Mutating a minibinder against Clostridium YqfC

The target is the sporulation protein YqfC from Clostridium.

Target sequence: MSDKFRKVKESVANKLDLPREMILDLPKVTVISNSEISIENHKGVIFFGENQIKIRTSIGVVNISGGNFEIIFVGGSTIALSGKFKSIVYDDNE

Starting minibinder: SPPPDVPVLRVRLPGLTEEETRRNFEELVESLRRSGAREFVINPVSDDEEELEARRRILAEVLQ

Here is the predicted structure of the unmutated complex.
Amino acid sequence: MSDKFRKVKESVANKLDLPREMILDLPKVTVISNSEISIENHKGVIFFGENQIKIRTSIGVVNISGGNFEIIFVGGSTIALSGKFKSIVYDDNE
Amino acid sequence: SPPPDVPVLRVRLPGLTEEETRRNFEELVESLRRSGAREFVINPVSDDEEELEARRRILAEVLQ
């Protein structure tokens, strides 16, 4: 009995406490100045070049343009980059 | 036709231990393979030559 109620309460609390982008399965892009960018809830790296990075997400491809890109963290569904960023464009699925 | 561009990923991973570095490489490789990439180059970068050599070794093990 108590396990059933606790499980229901935990499920509701998790939905209420979870970041909105996780609940909606949306990418969250965080940019610090033009030099650091992180993408949370992505679905994988499609392309990585000297001046362009493409990341698959639930809503399509996030296309990041710039230069001097370096990966500084990868974990779970998060990737963090450093570099000189010029643009972030959301493309349709390729 | 010319071969497609091969993704080249520069990877620094500042401040990570060898164990953390291995996990990050594993996650990166898994992510690339899951998205359908079959050819890619991971290029570890570091200003410390000893660190760079250790990371190249770890990466080679991950790519087996």
């Amino acid at each position: 009995m108590s396990d059933k109620f606790r499980k229901v309460k935990e499920s509701v609390a998790n939905k209420l406490d979870l970041p909105r982008e996780m609940i909606l399965d949306l990418p969250k892009v965080t940019v610090i100045s033009n030099s650091e960018i992180s993408i949370e809830n992505h679905k994988g790296v499609i392309f990585f070049g000297e001046n362009q990075i493409k990341i698959r997400t639930s809503i399509g491809v996030v296309n990041i343009s710039g230069g001097n890109f370096e990966i500084i963290f990868v974990g779970g569904s998060t990737i963090a980059l450093s570099g000189k960023f010029k643009s972030i464009v959301y493309d349709d699925n390729e | 036709s010319p071969p497609p561009d091969v993704p080249v990923l520069r990877v620094r991973l500042p401040g990570l231990t060898e164990e953390e570095t291995r996990r990050n490489f594993e996650e990166l490789v898994e992510s690339l393979r899951r998205s359908g990439a079959r050819e890619f180059v991971i290029n570890p970068v570091s200003d410390d030559e000893e660190e760079l050599e250790a990371r190249r070794r770890i990466l080679a093990e991950v790519l087996q």

All structures and binding effects here are predictions, not measurements, and they may be mistaken.

1. The candidate with N24D and V45K ranks lower than its parent, meaning the best design so far, here the starting minibinder. In the parent's first helix, Asn24 rests against target Val74 and hydrogen-bonds to its backbone, while the binder's own Val45, in a loop, only grazes target Glu70. The candidate cannot be placed reliably on the target. Both mutations add a charge, and aspartate lacks asparagine's side-chain hydrogen-bond donor, but their effects cannot be separated.

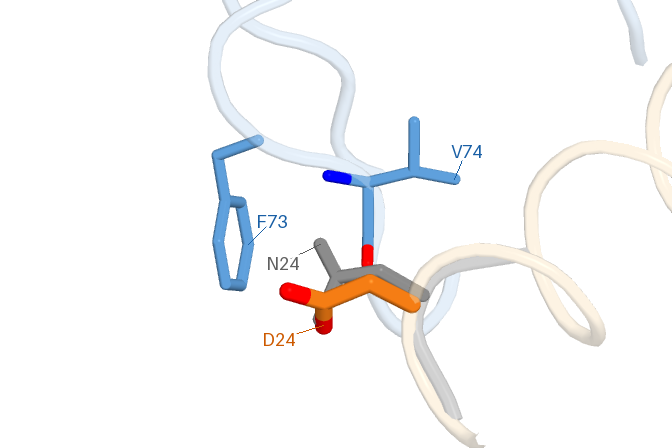
N24D overlaid on the parent's pose, with the old side chain in gray, the new one in orange, and target Phe73 and Val74 in blue. The close-ups each come from a single predicted structure, whose polar contacts are dashed; the text goes by what most predictions agree on, which may be fewer bonds.

2. Combining L9Y and R10M in the binder's first strand gives a poorer predicted binder. Leu9 normally lies against target Phe48 and Ile71, while Arg10 forms a salt bridge with target Glu70 and a backbone hydrogen bond with Ile71. The mutations bring a hydroxyl to a greasy patch and remove a positive charge. Either could matter, and no dependable bound structure emerges to tell them apart.

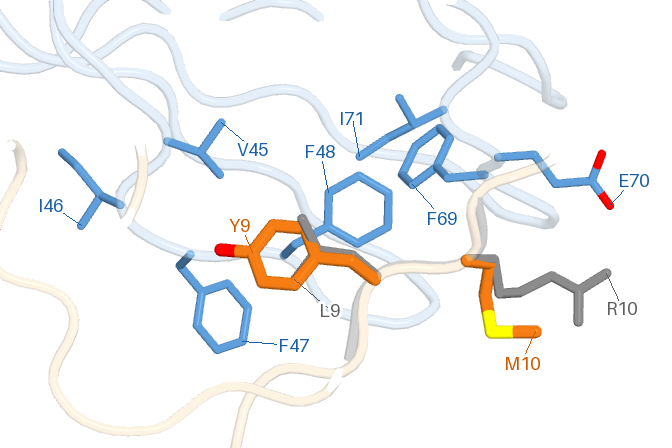
L9Y and R10M overlaid on the parent's pose, near target Phe48, Glu70 and Ile71.

3. With A37I, the candidate is predicted to bind far better. Ala37, in a binder loop, has no lasting contact with the target, whereas isoleucine reaches target Ile46. The larger, branched side chain probably buries hydrophobic surface that a methyl group leaves open. Elsewhere, binder Leu13 picks up target Phe73, and binder Ser35 loses its packing against target Gly44. This candidate becomes the parent.

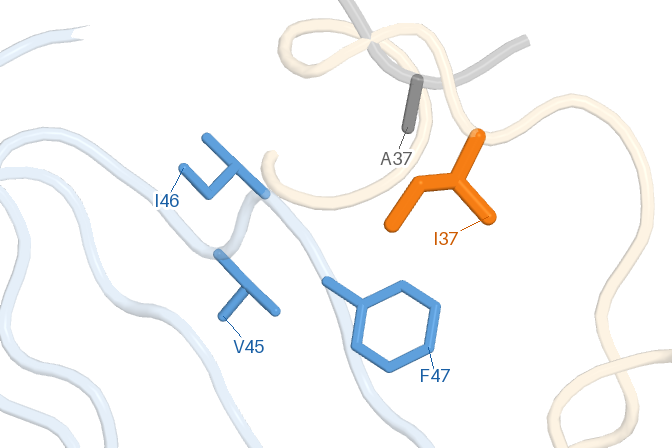
A37I beside target Val45, Ile46 and Phe47.

4. L13V scores far below the new parent. Leu13 sits in the loop after the binder's first strand and leans on target Ile72 and Phe73; with valine there, the binding position becomes uncertain. Valine is also hydrophobic, but it is shorter and branches closer to the backbone, which suggests that reach and shape matter here.

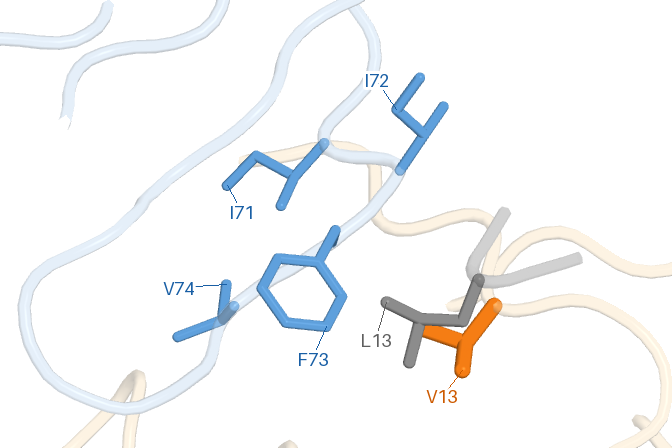
L13V with the target stretch from Ile71 to Val74.

5. R12F makes a much poorer predicted binder. From the same loop, Arg12 forms a salt bridge with target Glu70 and pairs its backbone with that of target Ile71. Phenylalanine cannot supply the charge, a plausible reason for the drop. The candidate yields no trustworthy complex, however, so the fate of the backbone bond is unknown.

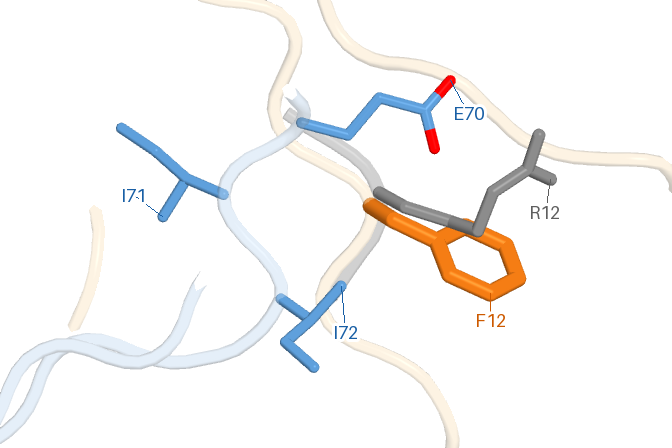
R12F next to target Glu70, Ile71 and Ile72.

6. On its own, R10F ranks lower than the parent. Phenylalanine at this strand position still lies against target Glu70 and keeps the backbone hydrogen bond to target Ile71, but the salt bridge is gone. The cost could come from the missing charge or from fitting a rigid ring beside a carboxylate, and this candidate alone cannot say which.

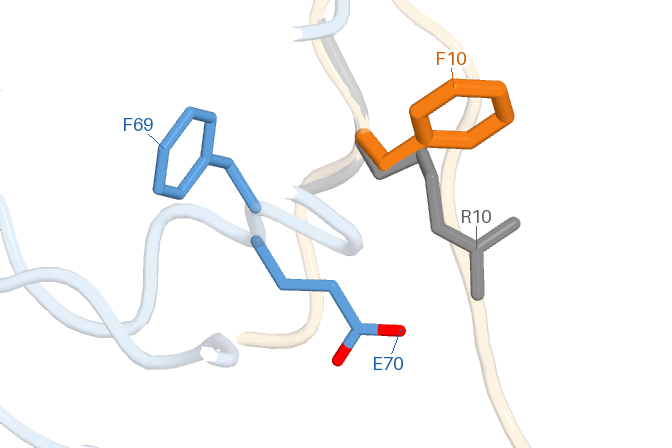
R10F alongside target Phe69 and Glu70.

7. The pair L13F and R55M is predicted to bind worse. Binder Phe13 touches target Ile72 and Phe73 as leucine does, and position 55, in the binder's second helix, makes no stable target contact with either side chain. Meanwhile, binder Pro14 comes away from target Ile72, and binder Ser31 loses its hydrogen bond to the backbone of target Val45. The bulkier ring may nudge the interface, though an indirect effect of R55M remains possible.

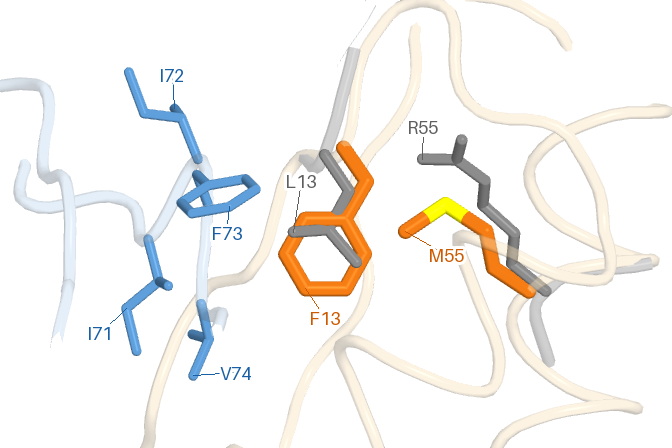
L13F and R55M, shown with target Ile71, Ile72, Phe73 and Val74.

8. A candidate carrying L9F and V45G scores far below the parent. Phe9 retains leucine's partners, target Phe48 and Ile71, while glycine at binder position 45 gives up a faint contact with target Glu70. Other losses spread across the interface: binder Arg10's salt bridge to Glu70, binder Leu13's contact with target Phe73, and binder Ser31's hydrogen bond to target Val45. A ring that crowds the interface or a glycine that loosens the binder could each be responsible.

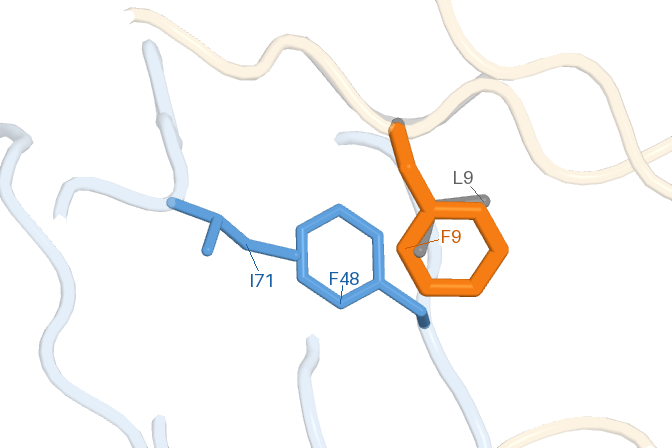
L9F against target Phe48 and Ile71.

9. Predicted binding is much worse with N24H. Asparagine at this helix position hydrogen-bonds to the backbone of target Val74, and the histidine version finds no convincing placement on the target. Histidine can donate a hydrogen bond too, but its ring is larger and presents the donor differently. Along with the earlier candidate containing aspartate, this hints that the small, neutral amide is a particular fit.

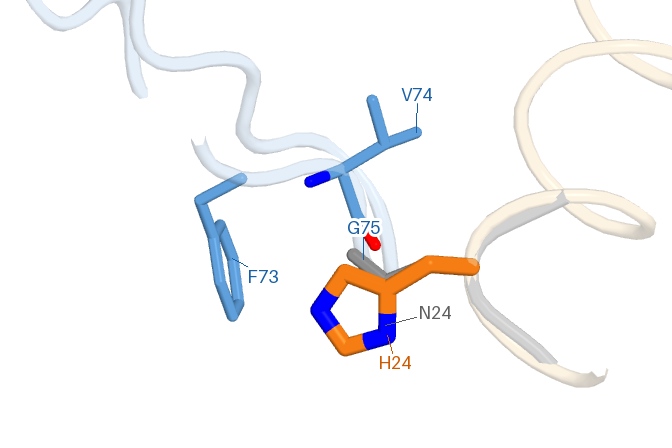
N24H near target Phe73, Val74 and Gly75.

10. S35G ranks higher than the parent. Ser35, at the end of the binder's first helix, hydrogen-bonds to the backbone of target Val45 and touches target Ile46, whereas glycine only skims that area. The gains come from its neighbours: binder Ser31 now bonds backbone to backbone with target Val45, binder Ile37 packs against that same valine, and binder Arg34 meets target Lys43. Removing the side chain may let the helix settle closer, outweighing a lost contact between binder Leu13 and target Phe73. S35G joins A37I in the parent.

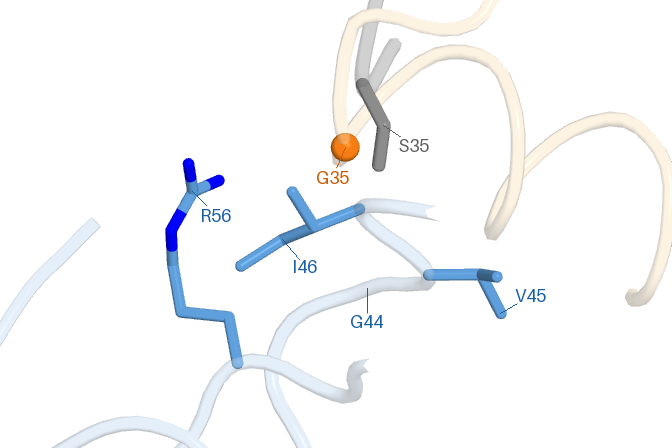
S35G facing target Gly44, Val45, Ile46 and Arg56.

11. The L9M candidate is a poorer predicted binder. Methionine reaches from the binder's strand to the same target residues as leucine, Phe48 and Ile71, and binder Leu13 even regains target Phe73. The contacts therefore do not explain the result. One possibility is that the more flexible methionine costs more to hold in place.

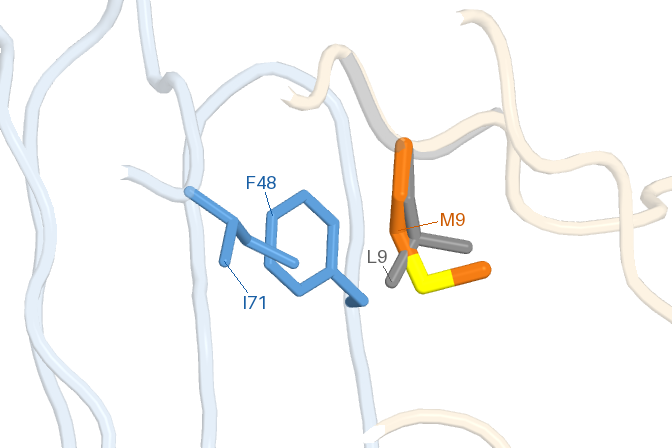
L9M with target Phe48 and Ile71.

12. S31F ranks far lower than the parent. Ser31, in the binder's first helix, makes a backbone hydrogen bond with target Val45. Phenylalanine trades that bond for broad packing against target His42, Gly44, Val45, Val74 and Ile79. Binder Leu13 gains target Phe73, but binder Asn24 loses both its contact with Phe73 and its bond to the Val74 backbone, and binder Pro14 leaves target Ile72. The ring seems to act as a wedge, adding surface at the expense of well-placed hydrogen bonds.

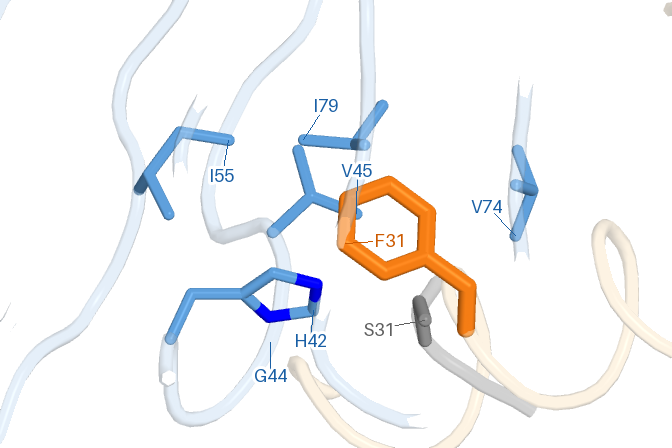
S31F among target His42, Gly44, Val45, Val74 and Ile79.

13. One residue further along the helix, L32Y is predicted to bind much worse. Tyrosine touches target Val45 just as leucine does, yet other contacts fall away: binder Pro7 with target Phe48, binder Asn24 with target Phe73, and binder Arg34 with target Lys43. Such scattered losses suggest that the binder has to shift to accommodate the longer ring and its polar tip.

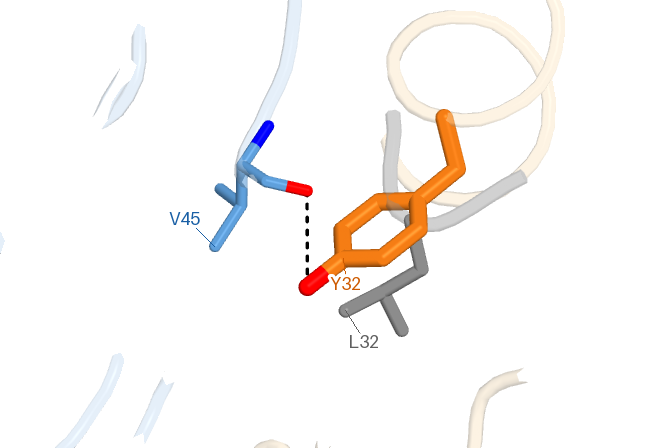
L32Y next to target Val45.

14. I37L scores far below the parent. From its loop, binder Ile37 now spans target Val45, Ile46 and Phe47, while leucine holds on to Val45 alone. Binder Pro7, Pro14 and Asn24 also lose packing contacts, although Leu13 recovers target Phe73. Because the two side chains are isomers, the likely explanation is shape: isoleucine's branch near the backbone appears to suit this surface.

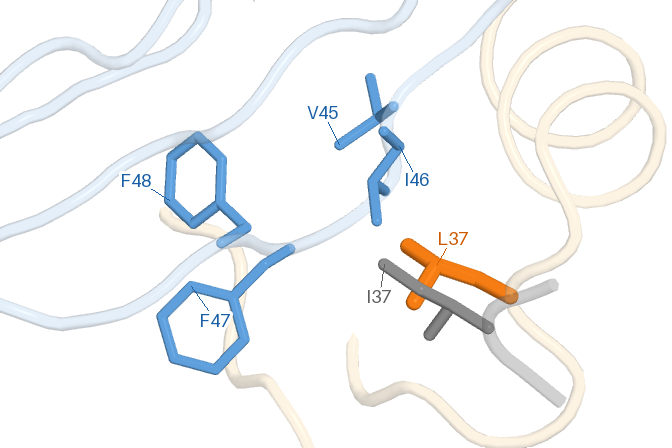
I37L beside the target stretch from Val45 to Phe48.

15. P14K ranks about level with the parent and is not kept. The binder's loop proline rests on target Ile72, whereas lysine finds no consistent partner, and nearby binder Arg12 adds packing against target Glu70. Either these changes offset each other or the proline's contact contributes little in the first place.

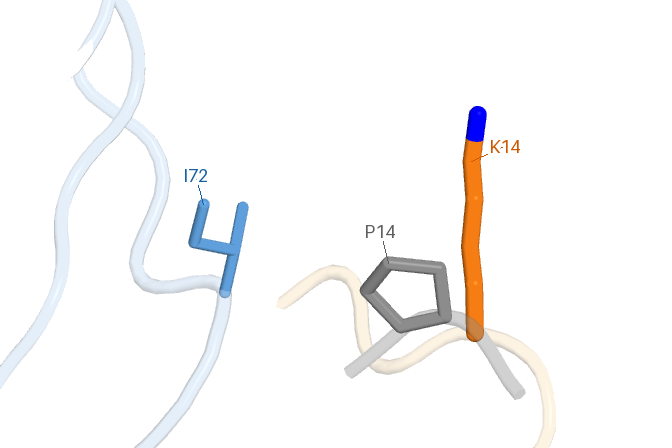
P14K near target Ile72.

16. Together, E27D and R55Q make a better predicted binder. In the binder's first helix, Asp27 keeps glutamate's contacts with target Val74 and Gly75 and adds a hydrogen bond to the backbone of target Gly76. Binder Gln55, like the arginine before it, has no regular contact with the target. Binder Pro14 and Asn24 lose some packing, but Asn24 keeps its hydrogen bond. The shorter acid may be better placed to meet a backbone amide, though neither mutation is tested alone. Both pass into the parent.

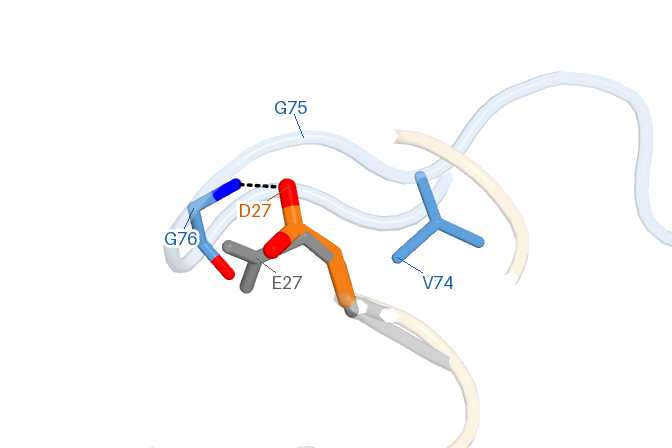
E27D with target Val74, Gly75 and Gly76.

17. R10L is predicted to bind about as well as the parent, which stays unchanged. Leucine preserves the strand's packing against target Glu70 and its backbone hydrogen bond with target Ile71, without the salt bridge. That bridge thus looks dispensable, at least in this parent. The earlier drop with phenylalanine may owe more to the ring's shape than to the lost charge.

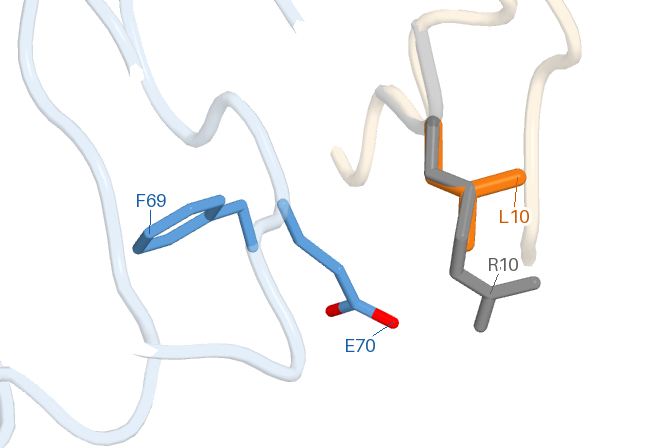
R10L beside target Phe69 and Glu70.

18. The R34T candidate scores roughly the same as the parent and is not carried forward. Near the end of the binder's first helix, Arg34 lies against target Lys43, which brings two positive charges close together. Threonine removes that pairing and touches target Gly44 instead. Relief from repulsion and the new contact may balance the packing that is lost.

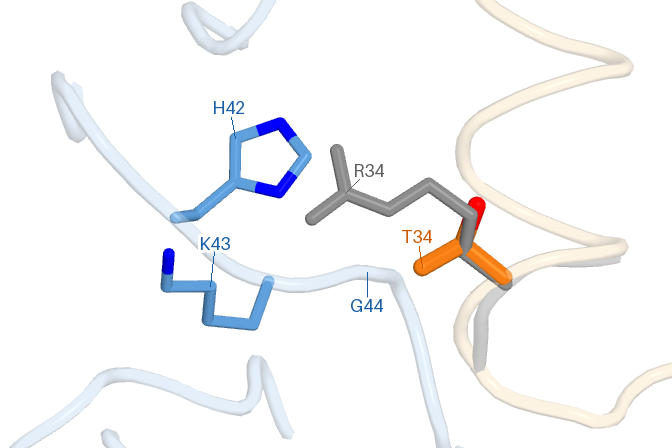
R34T near target His42, Lys43 and Gly44.

The best design overall is candidate 16, which carries E27D, S35G, A37I and R55Q. It is predicted to bind far better than the starting minibinder, and its interface is modelled with confidence.

Final sequence: SPPPDVPVLRVRLPGLTEEETRRNFEDLVESLRRGGIREFVINPVSDDEEELEAQRRILAEVLQ

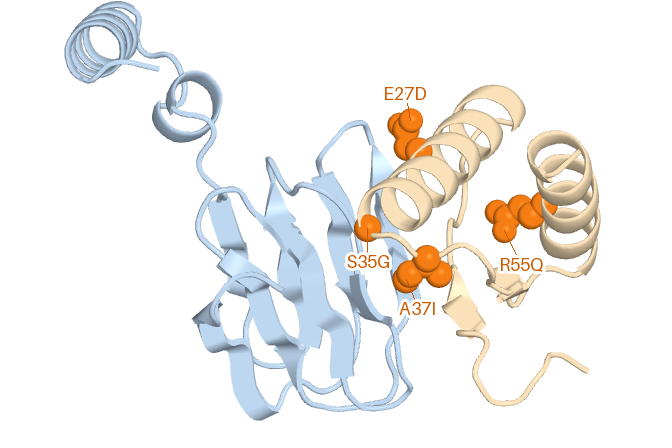
The final complex, with the target in pale blue, the binder in pale orange, and the side chains changed by E27D, S35G, A37I and R55Q as orange spheres.

Against YqfC, the predictions favor a binder that combines hydrogen bonds to the target's backbone with closely fitted aliphatic side chains. Along the binder's first strand and the following loop, positions 10 and 12 pair their backbones with target Ile71, while Pro7, Leu9, Val11 and Leu13 cover target Phe48, Ile71 and Ile72. Arginine is favored over phenylalanine at position 12, opposite target Glu70. There is more freedom at position 10, which accepts leucine, and at position 14, which accepts lysine.

In the binder's first helix, the preference is for short polar residues around a pair of leucines. Asn24, Asp27 and Ser31 bond to the backbones of target Val74, Gly76 and Val45, respectively, although the support for Asp27 comes only alongside R55Q. Binder Leu28 covers target Ile71 and Val74, and binder Leu32 covers target Val45. Position 34 takes arginine or threonine, and glycine beats serine at 35. The clearest gain comes from isoleucine at 37, which lies across target Val45, Ile46 and Phe47.

The predictions argue against aromatic bulk at this interface, since every candidate with a new ring at binder position 9, 10, 12, 13, 24, 31 or 32 ranks lower, some with a second mutation present. They also discourage treating similar hydrophobic residues as interchangeable: leucine is favored over methionine at 9 and over valine at 13, and isoleucine over leucine at 37.